Minibinder design against a Trm112p-domain-containing protein

The target is a Trm112p-domain-containing protein from Basidiomycota.

Target sequence: MVRLITHNILACHVKGCTSNNFPLQLQGVQIELREAEFNPEFLKTFLPKIEWKALVDTAKEARDTSLPLEQPEMLDDEFLKNLHHVLLEIHIEEGTMICPNCKHNYPISNGIPNMLLAEHEVG

Starting binder sequence: DSEDYEYFKKELEKEVNKLVKQNGKKKMSPKEIRKFVSDMFSEINAIFKKGGEKQMKPIIKRFIKFLQ

Computed backbone of the complex, before any changes:
Amino acid sequence: MVRLITHNILACHVKGCTSNNFPLQLQGVQIELREAEFNPEFLKTFLPKIEWKALVDTAKEARDTSLPLEQPEMLDDEFLKNLHHVLLEIHIEEGTMICPNCKHNYPISNGIPNMLLAEHEVG
Amino acid sequence: DSEDYEYFKKELEKEVNKLVKQNGKKKMSPKEIRKFVSDMFSEINAIFKKGGEKQMKPIIKRFIKFLQ
């Protein structure tokens, strides 16, 4: 279930963890590829809203190196197809997300991250 | 619990309406925008709903910022 577009909005929310808490780092992940309908207008609309470095780094953790380090100025079909694949077709089914700041673990099982915190951990 | 759910849907609907209005000259349809936001909200609920408002609010705020 967790697609990389979803990962792009997830940050650590442990009490007091307010800086360097994004992106969550992947460890020991099992990836599933699922086809999605290609929609270039969707990609063009949402591209400016993406945390780009986080997406590229996370894609590499999921073994995809097709995206350029910097957002290109020219949005050709090859780039849009690669962005589509990375953003919408890579699913994290198992593994762990780890906060780069506080090192809190958010396990993923059956495609659902457990991001629920104990009462004393919530700000 | 159901109050928290409806509150967040209402806040997201405001951002959806802004995005639909801003996208008027682009080719993405309002229906496609609403489906995307609905699907993302369903994913967020699957992850955070059991944590109540306190745990849901930070992620909704991040999602709203993402849509802006």

All structures and changes in binding described here are computed predictions, and none has been confirmed by measurement.

In terms of binding the target, Q55I presumably makes the binder far inferior to the running best, which is the starting design. Q55, in the binder's third helix, lies against target H13, L117 and V122 and hydrogen bonds to the backbone of L117. Isoleucine touches target M115 and L117, but it gives up H13 and V122, and its side chain cannot form a hydrogen bond. Binder F48 also loses target L10 and H13. The site seems to need a polar group even though much of its surroundings is hydrophobic. Q55 stays.

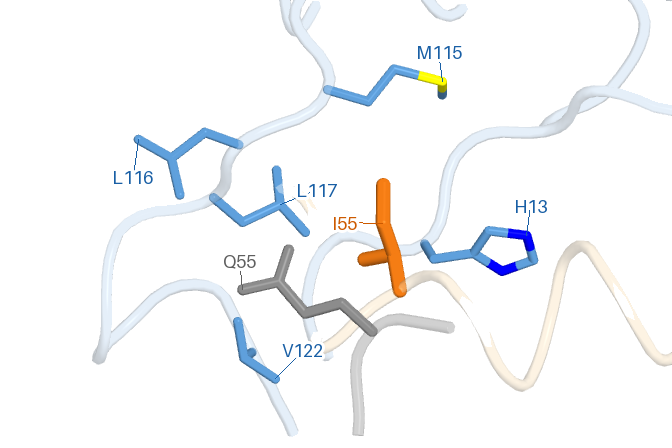
Q55I beside target H13, M115, L116, L117 and V122, with the old side chain in gray, the new one in orange and target residues in blue. The close-ups each come from a single predicted structure, whose polar contacts are dashed; the description keeps to bonds found in a majority of the models.

Q55K in the binder is predicted to weaken binding to the target greatly. Lysine keeps the contact with target V122 and makes a backbone hydrogen bond to target H13, but it loses both the packing and the hydrogen bond at L117. Binder F48 again comes away from target L10 and H13. Polarity alone is apparently not enough: like isoleucine, lysine fails to engage the L117 backbone. The mutation is dropped.

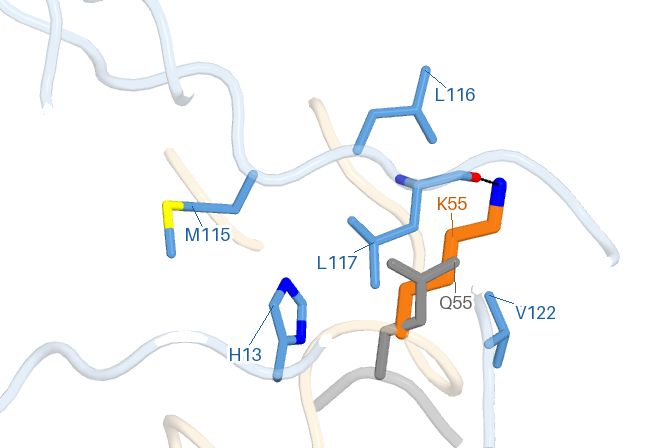
Q55K with target H13, M115, L116, L117 and V122.

The computed outcome of Q55H is a less stable complex with the target, though the loss is smaller than with isoleucine or lysine. Histidine preserves the hydrogen bond to the backbone of target L117 and rests on L116 and L117, while letting go of H13 and V122. Binder I59 also loses target I9. Taken together, the variants at this position suggest that the bond to L117 matters a good deal, and that the flexible glutamine fits around it better than a rigid ring. Glutamine is retained.

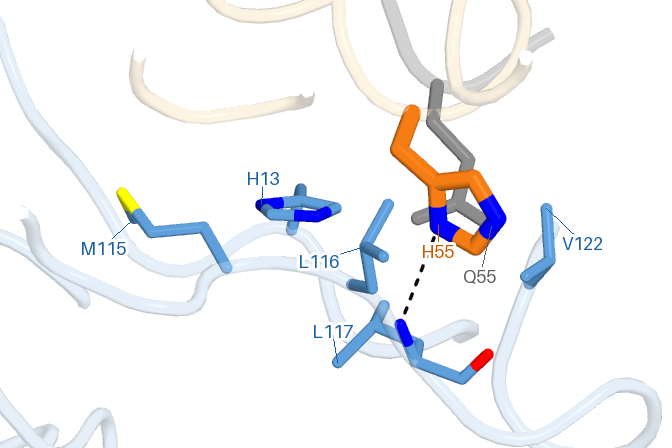
Q55H with target H13, M115, L116, L117 and V122.

As modelled, M28V makes the binder far inferior to the running best at binding the target. M28 sits in the loop between the binder's first two helices and covers target F42, T45 and F46. The shorter valine reaches only E41 and F42. Other contacts shift as well: binder F36 loses target I5, M40 loses target I9 and F48 loses target L10, while a few new ones form, including binder I33 with target F42. The penalty may therefore reflect this wider rearrangement as much as the shorter side chain. M28 is kept.

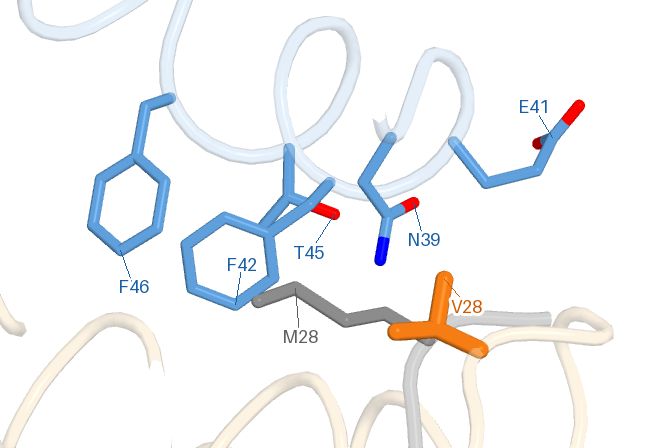
M28V with target N39, E41, F42, T45 and F46.

I47M in the binder is predicted to strengthen binding to the target. I47, in the second helix, packs against target P113 and M115. Methionine keeps both, extends to target L10, and gains a hydrogen bond between its own backbone and that of M115. A longer, unbranched hydrophobic side chain plausibly settles further into this patch and lets the two backbones meet. Elsewhere, binder M40 picks up target T6 and R62 packs against target I9, while binder E43, F48 and K54 lose target M1, L10 and V122, respectively. The I47M variant becomes the running best.

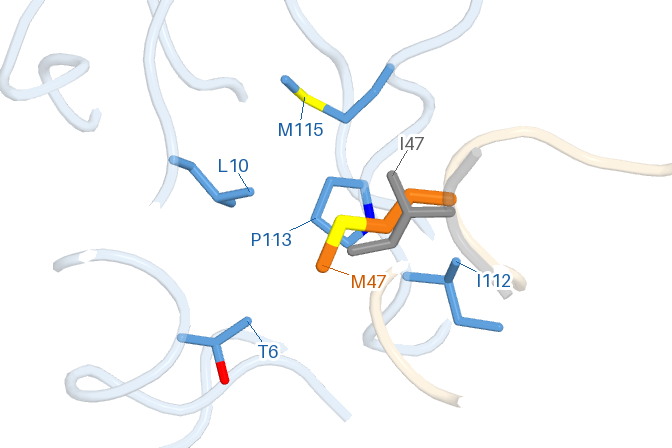
I47M with target T6, L10, I112, P113 and M115.

The predicted outcome of F63N is a strongly destabilized complex. F63, in the binder's third helix, rests on target I9. Asparagine still touches I9 and even adds a hydrogen bond to its backbone, but binder M40 loses target T6 and binder F66 loses target I50. The likely problem is that a small polar group cannot replace the bulk of an aromatic ring in a hydrophobic cluster, and the extra hydrogen bond does not pay for the difference. F63 remains.

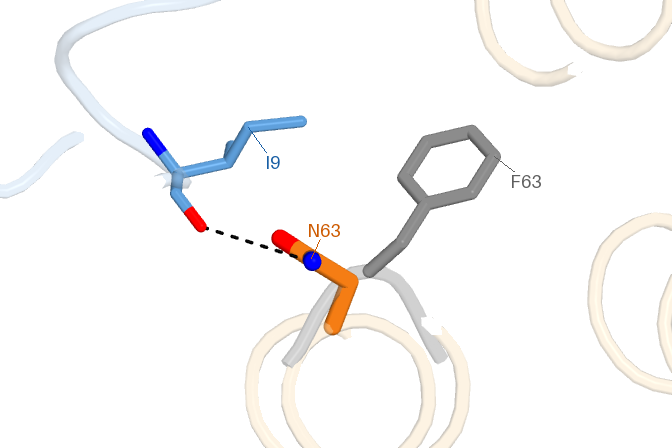
F63N next to target I9.

On the design that now carries M47, M28V presumably leaves the binder on par with the running best in binding the target. Methionine here spans target E41, F42, T45 and F46, and valine again keeps only E41 and F42. Binder Q68 gains a backbone hydrogen bond to target K49, and binder R62 stops packing against target I9. The local change resembles the earlier one, but binder F36 and M40 hold their contacts this time, which suggests that the cost of valine depends on the rest of the interface. The mutation is not adopted.

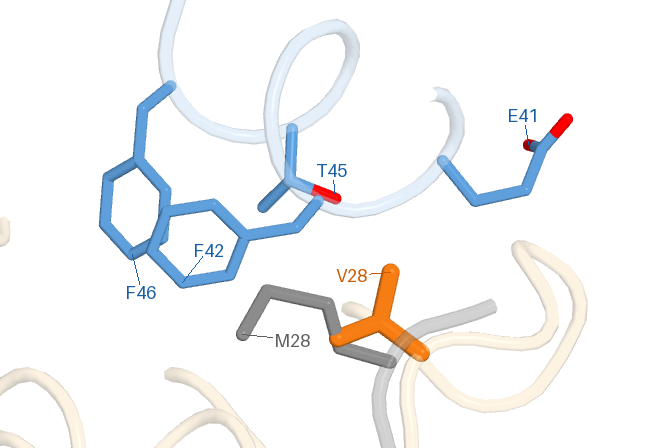
M28V in the M47 design, with target E41, F42, T45 and F46.

M47K in the binder is expected to weaken binding to the target sharply. Lysine gives up the packing on target L10, P113 and M115, along with the backbone hydrogen bond to M115, and touches only I112. Its neighbors rearrange too, with binder F48 losing target H13 and binder I44 gaining target L10. Lysine is similar to methionine in length and flexibility, so its charged tip is the probable cause: a patch that accepts isoleucine and prefers methionine offers little to offset burying a charge. M47 stays.

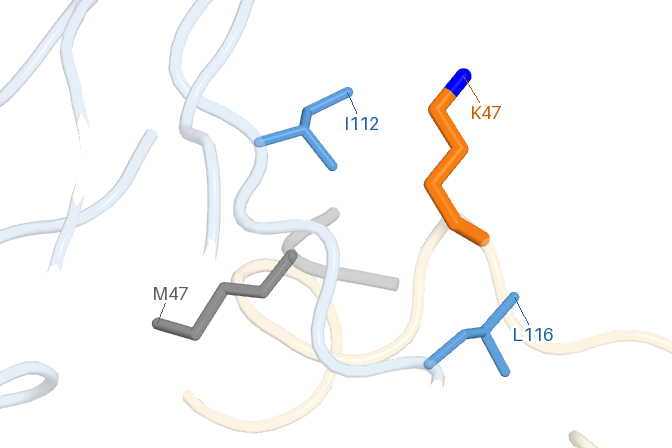
M47K with target I112 and L116, with the previous binder laid onto the new pose.

The modelled outcome of R62E is a complex of about unchanged stability. R62, in the binder's third helix, hydrogen bonds to the backbone of target I9 and lies across I9, A11 and F22. Glutamate reverses the charge and only grazes I9. The contacts do not explain why so large a change costs so little, but they show that a well-connected residue can be dispensable in the predictions. The running best keeps R62.

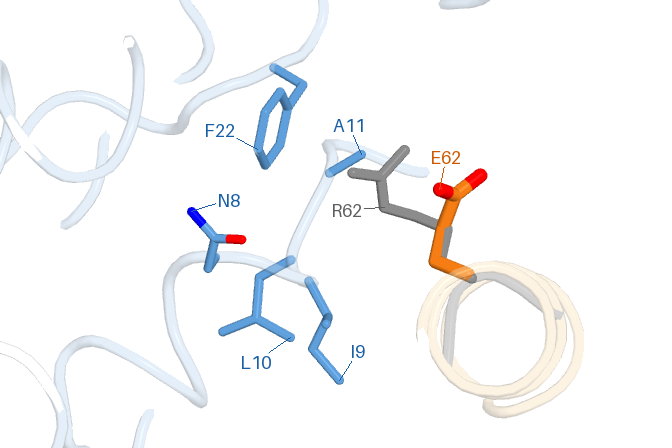
R62E with target N8, I9, L10, A11 and F22.

In terms of binding the target, E43K presumably makes the binder far inferior to the running best. E43, in the second helix, forms a salt bridge with target R3 and a hydrogen bond to target T6. With lysine, the binder cannot be placed on the target with any confidence, so there are no reliable new contacts to compare. A reasonable inference is that a positive charge facing R3 turns attraction into repulsion. The mutation is discarded.

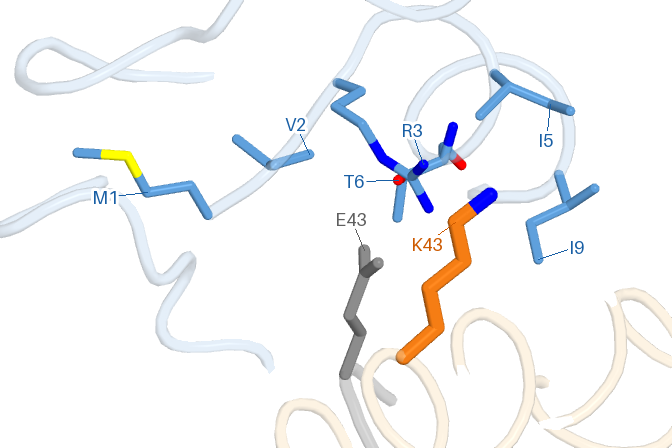
E43K near target M1, R3, I5, T6 and I9, with the variant laid onto the earlier design's pose.

K27G in the binder is predicted to strengthen binding to the target. Position 27 lies in the loop just before binder M28, and both lysine and glycine make only marginal contact with target E41, so the contacts do not account for the gain. Glycine can adopt backbone angles that other residues disfavor and may let the loop sit more comfortably, but that is conjecture. K27G is carried forward with I47M as the running best.

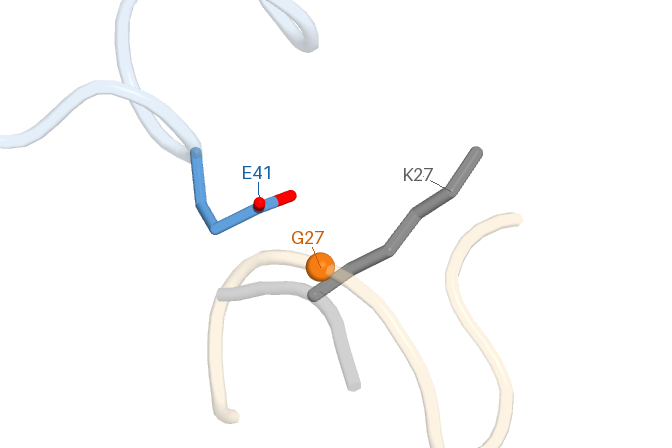
K27G near target E41.

The computed outcome of K26S is essentially no change in the stability of the complex. K26, in the same binder loop, has no persistent contact with the target, and serine only brushes target E41. This position probably faces mostly solvent, where either polar side chain will do. K26 is retained.

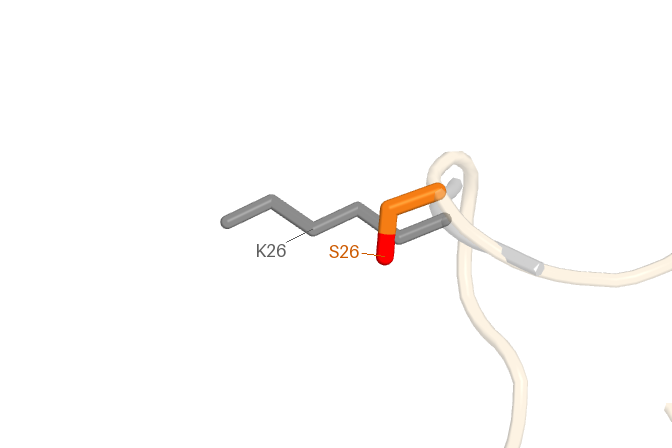
K26S, with no target residue close enough to be drawn.

For binding the target, E32V is expected to put the binder on par with the running best. E32, early in the second helix, hydrogen bonds to target N39. Valine cannot make that bond and has only glancing contact with N39 and F42. Meanwhile, binder M40 gains target I5 and binder M28 loses target F46. The bond to N39 appears to be worth little, perhaps because water competes for it at the edge of the interface. E32 stays.

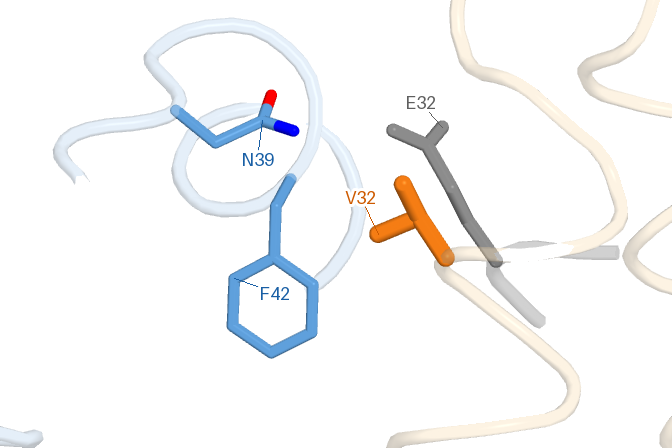
E32V with target N39 and F42.

V20I in the binder is predicted to leave binding to the target as it is. Position 20 belongs to the first helix, and neither valine nor isoleucine makes a lasting contact with the target. A conservative change away from the interface has little obvious means of affecting it. The mutation is not taken up.

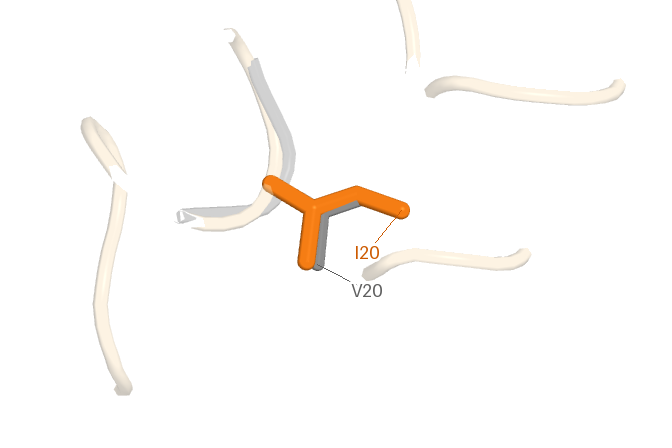
V20I, with no target residue near enough to be drawn.

The predicted outcome of M28V, now in the design with both G27 and M47, is a complex about as stable as before. Of the target residues that methionine covers, valine keeps F42 and T45 and gives up E41 and F46, and binder L67 also loses target F46. Valine thus misses F46 in every background tried, yet is costly only in the starting design, so that contact alone is unlikely to decide the result. M28 remains.

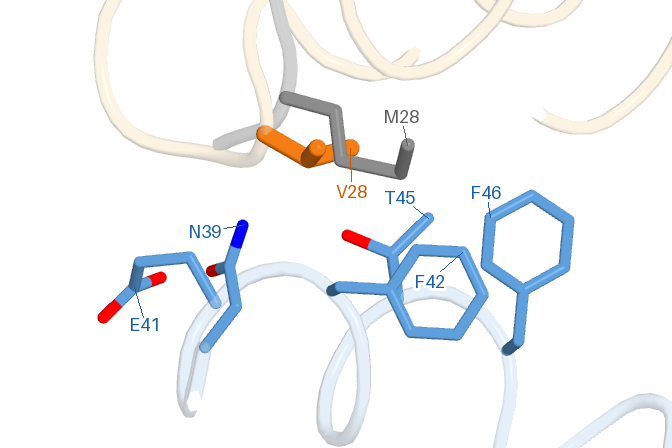
M28V in the G27 and M47 design, with target N39, E41, F42, T45 and F46.

In terms of binding the target, E43D presumably leaves the binder on par with the running best. The shorter aspartate loses the salt bridge to target R3 and the hydrogen bond to T6, and rests against target M1 instead. Binder Q68 gains a backbone hydrogen bond to target K49. Set beside E43K, this suggests that the sign of the charge near R3 matters more than the exact pairing. E43 is kept.

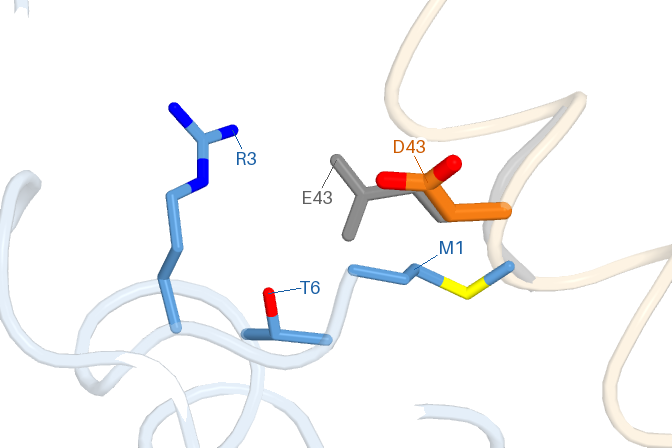
E43D with target M1, R3 and T6.

The best design overall is the starting binder with I47M and K27G. It is predicted to bind better than the start, and its interface is modelled with confidence.

Final binder sequence: DSEDYEYFKKELEKEVNKLVKQNGKKGMSPKEIRKFVSDMFSEINAMFKKGGEKQMKPIIKRFIKFLQ

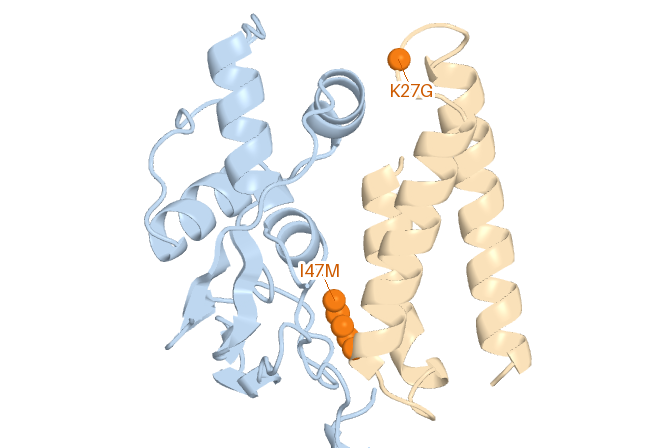
The whole final complex, with the target in pale blue, the binder in pale orange and the changes from the start, K27G and I47M, as orange spheres.

The predictions favor a binder that covers the target's hydrophobic surface with its second and third helices and supplies a few well-placed polar groups. Binder position 47 wants a flexible hydrophobic side chain, with methionine the best tried, against target L10, P113 and M115. Position 63 favors phenylalanine over a small polar residue on target I9. Position 55 does best with glutamine bonding to the backbone of target L117, and position 43 with either acidic residue near target R3. Binder F36, M40, F48 and F66 also pack into the interface, although they are not tested by mutation.

In the binder's loop, the predictions prefer glycine to lysine at 27, and methionine is the safer choice at 28, over target F42, T45 and F46, because valine is tolerated only in some backgrounds. Binder positions 20, 26, 32 and 62 accept the changes tried without clear gain or loss. The changes to avoid are a positive charge at 43 or 47, asparagine at 63, and replacements at 55, especially those that give up the hydrogen bond to the target's L117 backbone.